Engineer: This site mixes charged side chains, nonpolar patches and exposed backbone, so a binder has to cover the greasy parts without stranding the polar groups it buries. The target is a cupin domain-containing protein from Dactylosporangium, possibly a single domain of it, and the binder is a nanobody.

Target sequence: MTTSAITPAVRHAQVQSVDLPEKSVAGSAPGGDVYEVSLPMWPDERKGIMKSGIWEATPGLLRGKREGWAEICHIISGRATVTTEGGDAVELGPGDVLVLPDGWRGTWEIHETVRKFYALQRFDTYRP

Starting nanobody: EVQLVESGGGLVQAGGSLRLSCVASGIILSKSIIAWYRQPPGNERDWVATIMIRMTKYADSVKGRFTVSRDNAKNTLYLQMNSLEPEDTATYYCWDLYSDIWGQGTLVTVSS

Structure prediction before any mutation:
């Protein structure tokens, strides 16, 4: 009997149609009025490993920052404005790619429920 | 230094109106995200409304009665409160999201 010889299974999802778990209140919502959920796809195995998944959040305001990691995401559906603290706003819709570099601080202003695919890169020198 | 100063509070009859002001210094209000909160006597602070870059969102309890607006030339945020009810009695605060600075508050008392 071989307990570890099996090649790990691939993970896949059709990002537009995959069912997501039940949403809960986003801790990053100052008004407590945004619900979010993530379906993880790429599990974090080691320090510095990328994580990925599908995320969805309802309309409202979310606080955001990236300390010790960076994010690349692709907007599947919805509308949002992402504003860098003290900087410019970017308008997002379906098909857009957004990069949130390590050190970024700002907000997501969600106008229509956003679904996105995301990938995160953690860095060994900055652990949360 | 970021400072937020609320004013315009007072005693008002139920059904009446009041406009609060939040004067900001040390930030550019048009590039900021500011919220109104209120703290009823003996209770925790409750979120009232947030004015964001593109939109404004209100707590369900104040929708249709309260309106947030901004005067960028005066670097001032307003909270127009209409159809006031005794349950609206609270100290009202403005809060800047990025600096995490609160104003001192202004007391609103709504009499029956």
């Amino acid at each position: 009997m071989t307990t570890s010889a099996i090649t790990p299974a691939v993970r896949h999802a059709q990002v537009q149609s995959v069912d997501l778990p039940e949403k809960s209140v986003a801790g990053s919502a100052p008004g407590g009025d945004v619900y979010e959920v993530s379906l993880p796809m790429w599990p974090d195995e080691r320090k510095g490993i990328m994580k990925s998944g599908i995320w969805e959040a309802t309309p409202g305001l979310l606080r955001g920052k990236r300390e010790g990691w960076a994010e690349i995401c692709h907007i599947i559906s919805g509308r949002a404005t992402v504003t860098t603290e003290g900087g410019d706003a970017v308008e997002l819709g379906p098909g857009d790619v957004l990069v949130l570099p390590d050190g970024w601080r700002g907000t997501w202003e969600i106008h229509e429920t956003v679904r996105k695919f995301y990938a995160l890169q953690r860095f060994d020198t900055y652990r949360p | 230094e970021v400072q937020l100063v609320e004013s315009g509070g007072g005693l008002v009859q139920a059904g009446g109106s009041l406009r609060l002001s939040c004067v900001a210094s040390g930030i550019i209000l048009s590039k900021s995200i500011i919220a109104w909160y209120r703290q009823p006597p003996g209770n925790e602070r409750d979120w009232v409304a947030t004015i964001m870059i593109r939109m404004t969102k209100y707590a369900d309890s104040v929708k249709g009665r309260f309106t947030v607006s901004r005067d960028n030339a005066k670097n001032t945020l307003y909270l127009q409160m209409n159809s006031l009810e005794p349950e609206d009695t609270a100290t009202y605060y403005c809060w800047d999201l990025y600096s995490d600075i609160w104003g001192q508050g202004t007391l609103v008392t709504v009499s029956s």

Analyst: All structures and outcomes here are computed rather than measured. Numbering is sequential along each chain, with no antibody scheme. Each trial is compared with the reference, the best design so far, initially the starting nanobody.

Engineer: Does I to K at position 53, with W to Y at 95, undermine the reference?

Analyst: Yes, predicted binding is far worse. In CDR2, I53 rests on target T83 and makes a backbone hydrogen bond to target E109. In CDR3, W95 covers target P30 and R63. The variant has no reliable placement, so I can't say which loss matters.

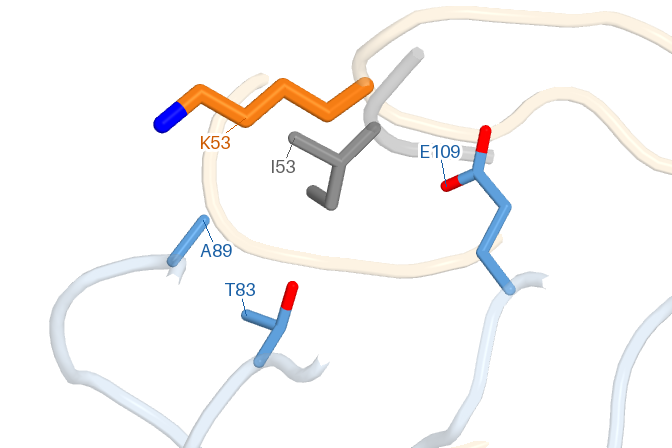
I to K at 53, overlaid on the earlier pose near target T83, A89 and E109, with the old side chain gray, the new orange and target residues blue. Dashes in these pictures mark polar contacts in a single prediction; the discussion ignores those that don't recur across predictions.

Engineer: Predict the consequence of I to K at 33, I to L at 53 and L to F at 97.

Analyst: Probably much weaker engagement, with no dependable pose. I33 in CDR1 lies against target L61 and T107, and L97 in CDR3 against target R63 and T107. Burying a lysine there could be costly, but the altered shapes at 53 and 97 may also contribute.

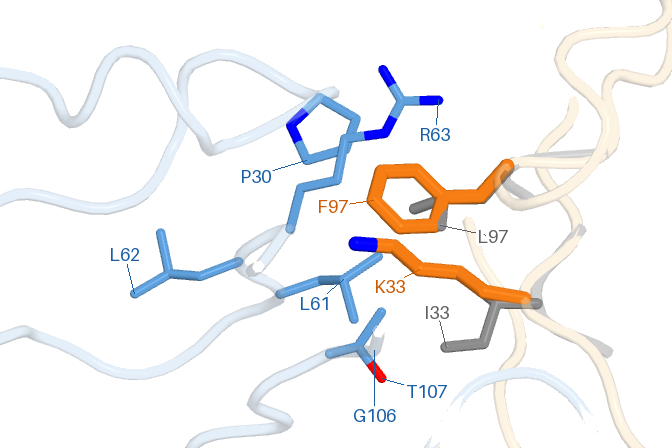
L to F at 97 and I to K at 33, overlaid on the earlier pose near target L61, R63 and T107.

Engineer: Following R to K at 54 and W to F at 95, how does the binder compare?

Analyst: It is predicted to bind far worse. R54 in CDR2 forms a salt bridge with target E91 and lies along target T81, E109 and H111. Lysine keeps that charge, while phenylalanine shrinks the ring at 95. With the pose uncertain, neither can be singled out.

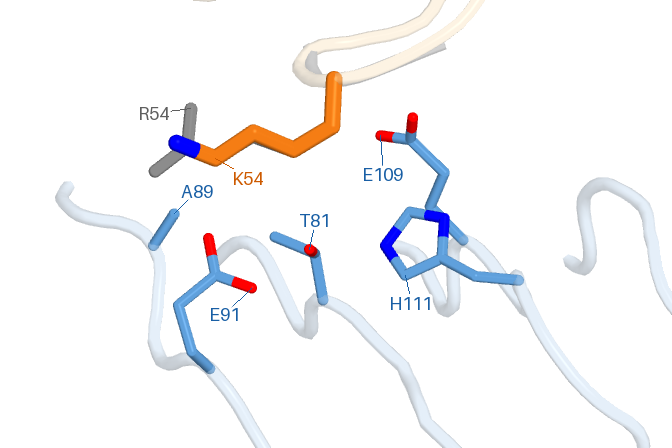
R to K at 54, with target T81, E91, E109 and H111.

Engineer: How do I to V at 53, M to K at 55 and W to P at 95 change affinity?

Analyst: They probably lower it sharply, and no convincing complex emerges. Binder residues 53 to 55 all make backbone hydrogen bonds to target E109. These replacements trim or charge the side chains along that stretch, and proline may also distort the strand entering CDR3.

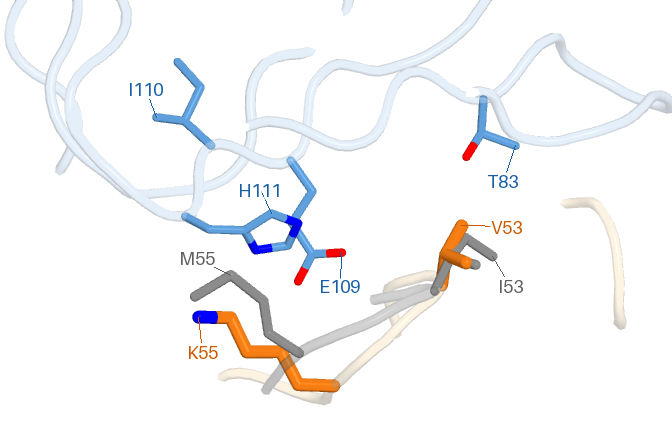
I to V at 53 and M to K at 55, with target T83, E109 and H111.

Engineer: Does R to N at 54, with M to N at 55, set the reference back?

Analyst: Yes, severely in the prediction, which finds no trustworthy pose. Short, neutral asparagines can neither supply the charge that pairs with target E91 nor match the long side chains lying over target E109, which plausibly explains it.

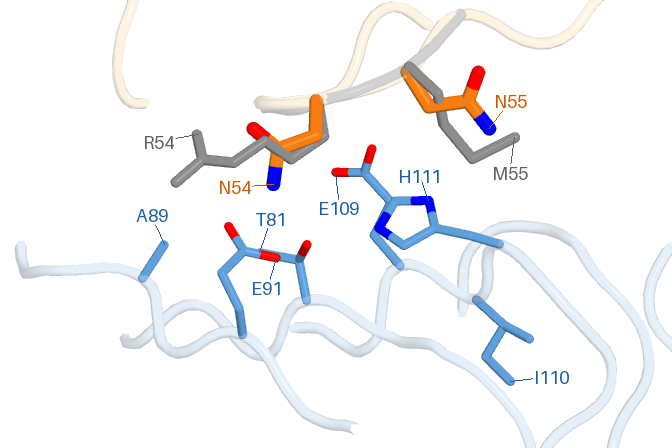
R to N at 54 and M to N at 55, overlaid on the earlier pose near target E91, E109 and H111.

Engineer: What should I expect from R to F at 54 and Y to V at 98?

Analyst: Probably far weaker engagement, and the placement is unresolved. Phenylalanine cannot form the salt bridge to target E91. Valine removes the CDR3 ring that lies across target E85, G106 and T107. Either loss could be responsible.

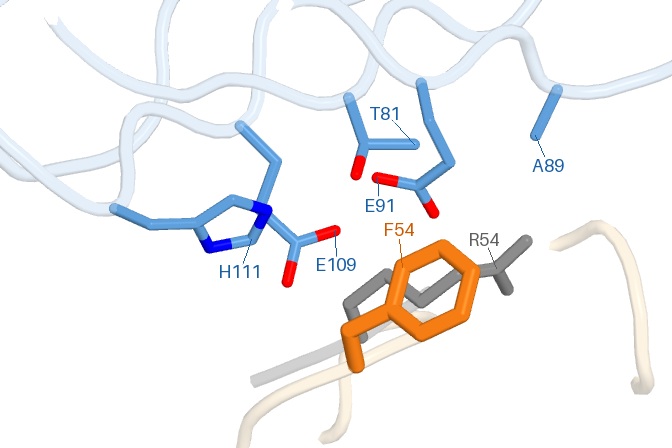
R to F at 54, with target T81, E91, E109 and H111.

Engineer: How does the binder compare after W to F at 95, Y to D at 98 and D to R at 100?

Analyst: Its predicted binding is worse. F95 loses steady contact with the target. D98 sits near target E85, and R100 near target R63, which D100 only grazed. Both are like-charge pairings, so repulsion is a reasonable inference. Binder Y37 and K57 also lose hydrogen bonds to the target backbone.

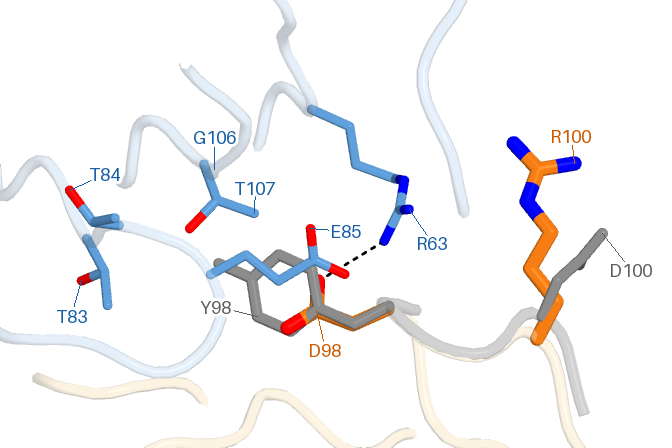
Y to D at 98 and D to R at 100, with target R63, E85, G106 and T107.

Engineer: What do R to Q at 54 and Y to M at 98 do to affinity?

Analyst: They probably lower it greatly, leaving no credible pose. Glutamine is polar but offers target E91 no charge, and flexible methionine lacks the flat face that tyrosine presents to target G106 and T107. Their effects can't be separated.

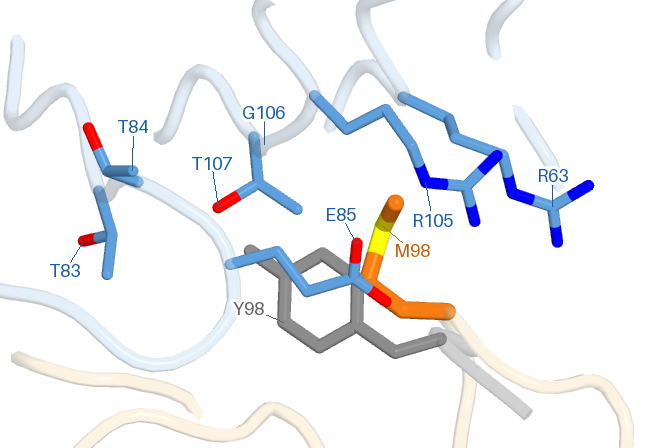
Y to M at 98, with target E85, G106 and T107.

Engineer: Does I to L at 33 undermine the reference?

Analyst: Yes, modelled binding is far worse, and the pose becomes unreliable. Leucine matches isoleucine in size and greasiness but branches one carbon farther out. That suggests the space beside target L61 and T107 is sensitive to shape.

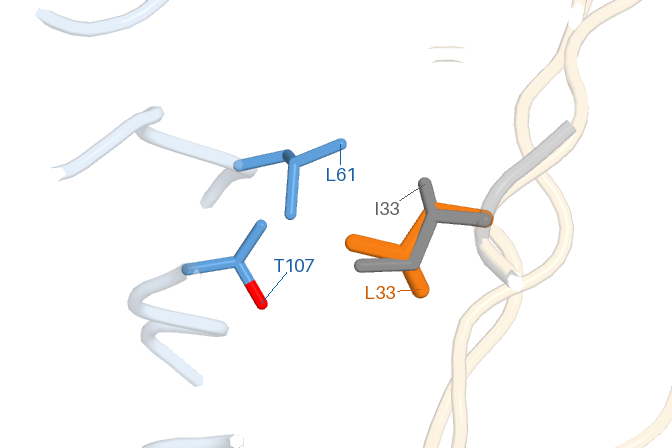
I to L at 33, with target L61 and T107.

Engineer: Predict the effect of R to K at 54, K to R at 57 and Y to F at 98.

Analyst: Probably stronger engagement, and this becomes the reference. K54 keeps the salt bridge to target E91 and the backbone bond to E109. R57 in CDR2 trades lysine's contacts with target D33 and P59 for a hydrogen bond to the backbone of target G31. F98 keeps tyrosine's contacts and adds target T83, so the hydroxyl seems dispensable. The credit is shared, but lysine at 54 is evidently tolerable in this company.

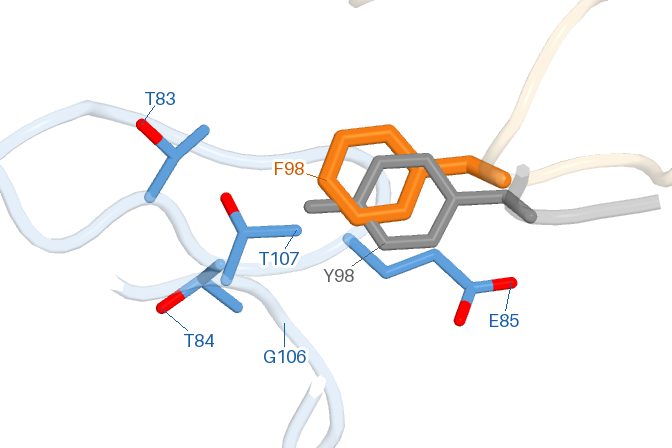
Y to F at 98, with target T83, E85, G106 and T107.

Engineer: Following I to M at 34 and D to E at 100, how does it compare?

Analyst: It is predicted to bind better, and both replacements carry forward. D100 had no steady contact, whereas E100, one carbon longer, forms a salt bridge with target R63, though F98 leaves target T83. The added reach is a plausible cause. Binder residue 34 makes no steady contact either way, but could act indirectly.

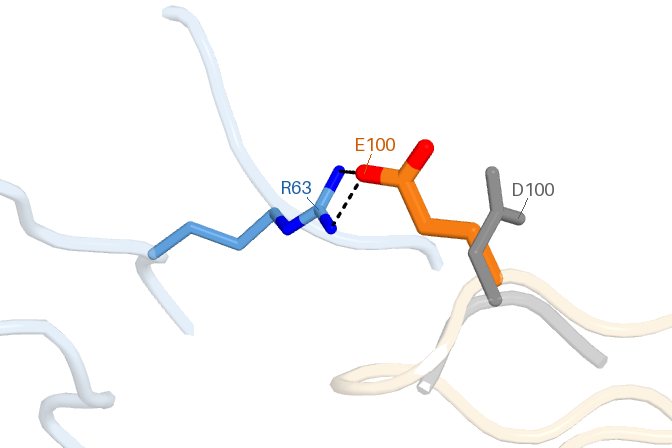
D to E at 100, with target R63.

Engineer: How does I to D at 28 change affinity?

Analyst: It probably leaves it about the same, so the reference stays. Neither side chain at this CDR1 position steadily touches the target, which fits the indifference to a new charge.

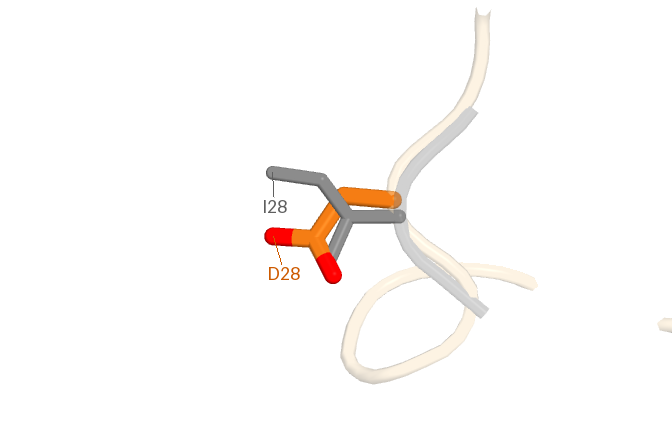
I to D at 28, with no target residue close enough to draw.

Engineer: Does I to P at 33 undermine the reference?

Analyst: No, it builds on it in the prediction and becomes the new reference. P33 leaves target L61 and only brushes T107, but binder T50 and M55 now reach L61, and M52 reaches T107. I infer that a compact residue lets CDR2 settle closer, which bulkier leucine and lysine would not allow.

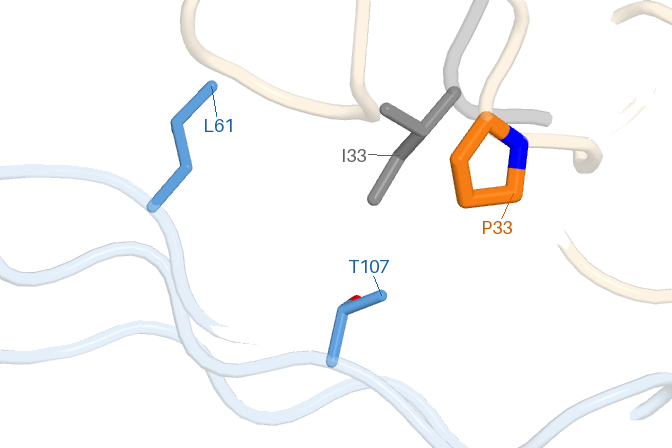
I to P at 33, with target L61 and T107.

Engineer: What follows from K to R at 54 and E to D at 100?

Analyst: Probably weaker engagement. R54 makes the same contacts as lysine, but D100 loses the salt bridge to target R63. Binder T50, M52 and M55 also lose their newly gained packing. The shorter acid is the likelier cause, though it isn't tested alone.

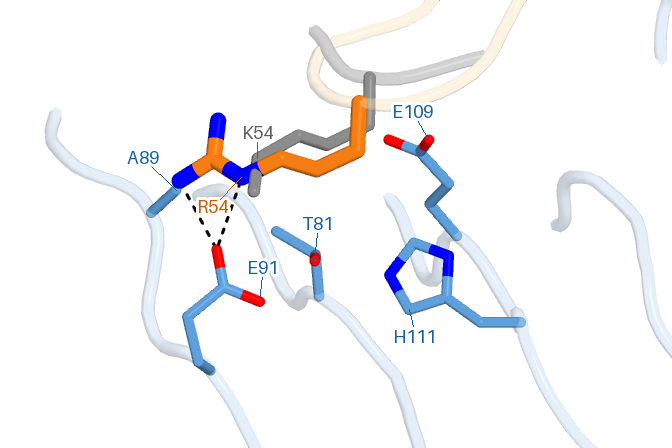
K to R at 54, with target T81, E91, E109 and H111.

Engineer: How does the binder compare with T to H at 50 and L to I at 97?

Analyst: It is expected to bind far worse, with no settled pose. T50 in CDR2 hydrogen-bonds to the backbone of target P30 and touches target L61, while L97 leans on target R63. A larger ring or shifted branch could upset that fit.

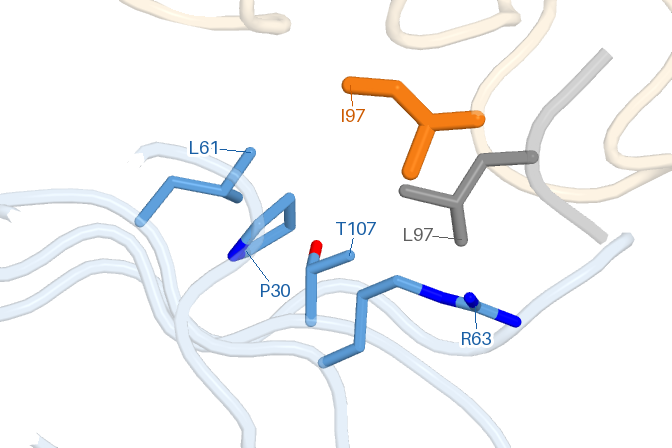
L to I at 97, with target P30, L61, R63 and T107.

Engineer: How do T to Y at 50 and L to F at 97 affect affinity?

Analyst: They probably lower it sharply. Y50 exchanges the hydrogen bond to target P30 for one to G31, and F97 spreads beyond target R63 onto P30, L61 and T107. Meanwhile binder W47, M52 and M55 lose packing on target P30, T107 and L61, respectively. The rings may gain their contacts by displacing better-fitting neighbors.

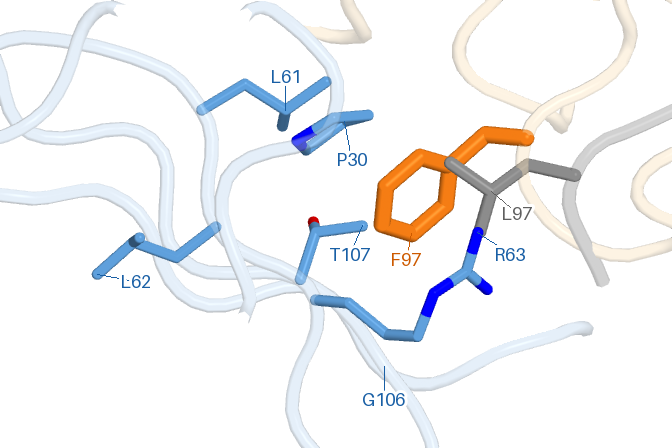
L to F at 97, with target P30, L61, R63 and T107.

Engineer: Does the reference suffer from W to N at 95, L to E at 97 and F to H at 98?

Analyst: Yes, predicted binding falls a long way. E97 gains a salt bridge to target R63 and H98 a hydrogen bond to target T107. But N95 abandons target P30, binder T50 loses its hold on P30 and L61, and M52 leaves T107. The new polar bonds apparently cannot repay the lost packing.

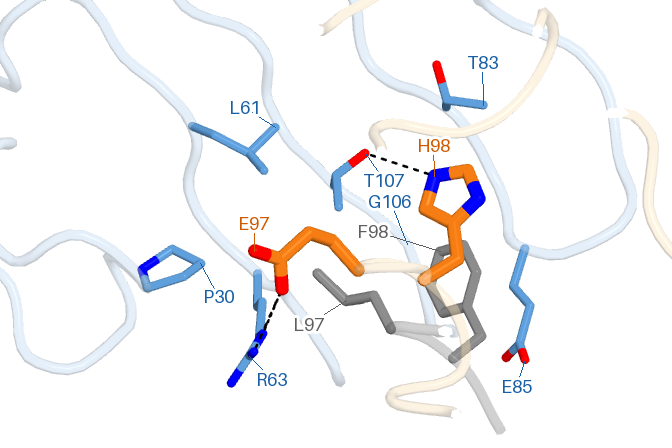
F to H at 98 and L to E at 97, with target R63, E85 and T107.

Engineer: Predict the consequence of P to A at 33, K to R at 54 and S to T at 99.

Analyst: Probably no real change in engagement, so the reference stands. A33 grazes target T107 as proline did, R54 preserves lysine's contacts, and T99 makes a faint new contact with target R105. This suggests that small size matters at 33 and that either positive residue serves at 54.

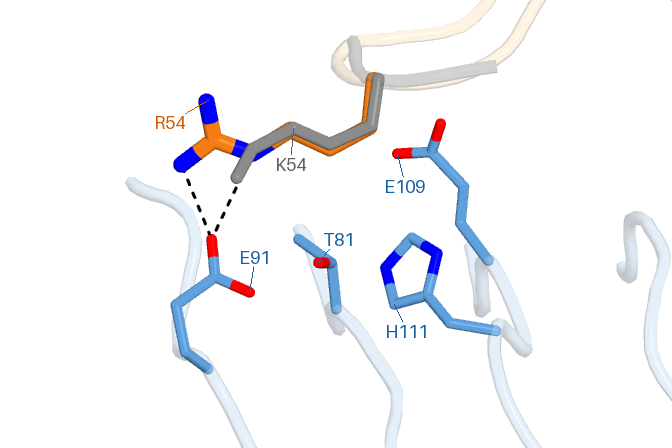
K to R at 54, with target T81, E91, E109 and H111.

Engineer: Following K to R at 54 and M to F at 55, how does it compare?

Analyst: It is modelled to bind far worse. R54 still pairs with target E91. M55 lay across target G60, L61, E109 and H111, whereas F55 keeps only the H111 packing and the backbone bond to E109. Binder T50 and M52 lose contacts too. Since arginine was just tolerated, I suspect the rigid ring cannot follow the surface as methionine does.

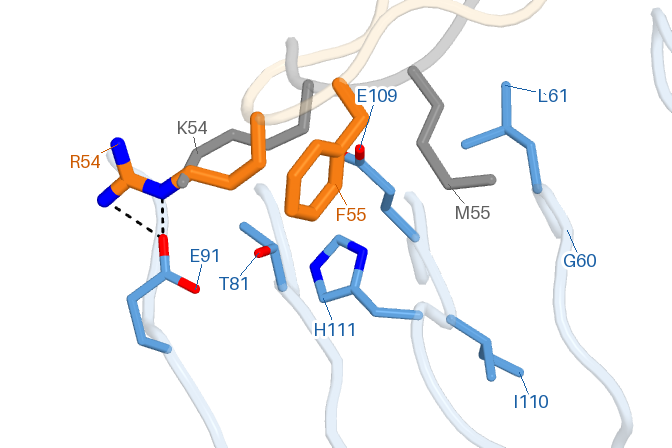
K to R at 54 and M to F at 55, with target G60, L61, E91, E109 and H111.

Engineer: Which design is best overall, and what does this target want?

Analyst: The best carries P33, M34, K54, R57, F98 and E100. It is predicted to bind far better than the start, with a confidently modelled interface.

Final nanobody: EVQLVESGGGLVQAGGSLRLSCVASGIILSKSPMAWYRQPPGNERDWVATIMIKMTRYADSVKGRFTVSRDNAKNTLYLQMNSLEPEDTATYYCWDLFSEIWGQGTLVTVSS

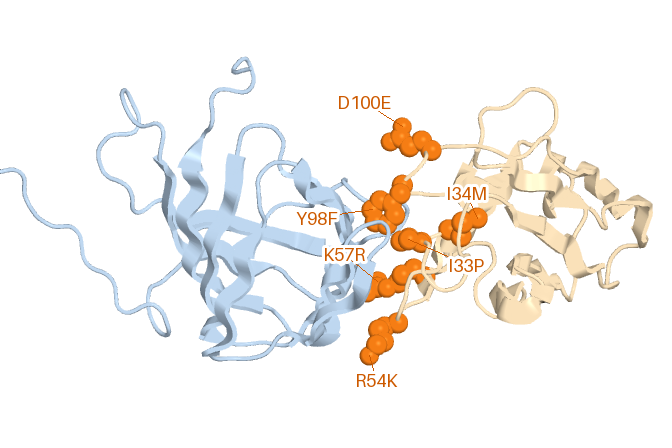
The whole final complex, target pale blue and binder pale orange, with side chains that differ from the start as orange spheres.

Analyst: The predictions favor a CDR2 whose backbone at 53 to 55 bonds to target E109, with I53 against target T83. They favor a small residue at 33, letting binder T50, M52 and flexible M55 close around target L61. Charges do best facing their opposites: lysine or arginine at 54 for target E91, glutamate at 100 for target R63, and R57, which in this design pairs with target D33. Binder W47 and W95 cover target P30, L97 meets target R63, and an aromatic ring at 98 lies over target G106 and T107.

They disfavor leucine at 33 and, with less certainty because these replacements came in groups, neutral residues at 54, rings at 50, 55 or 97, smaller residues at 95, and like charges beside target E85 or R63.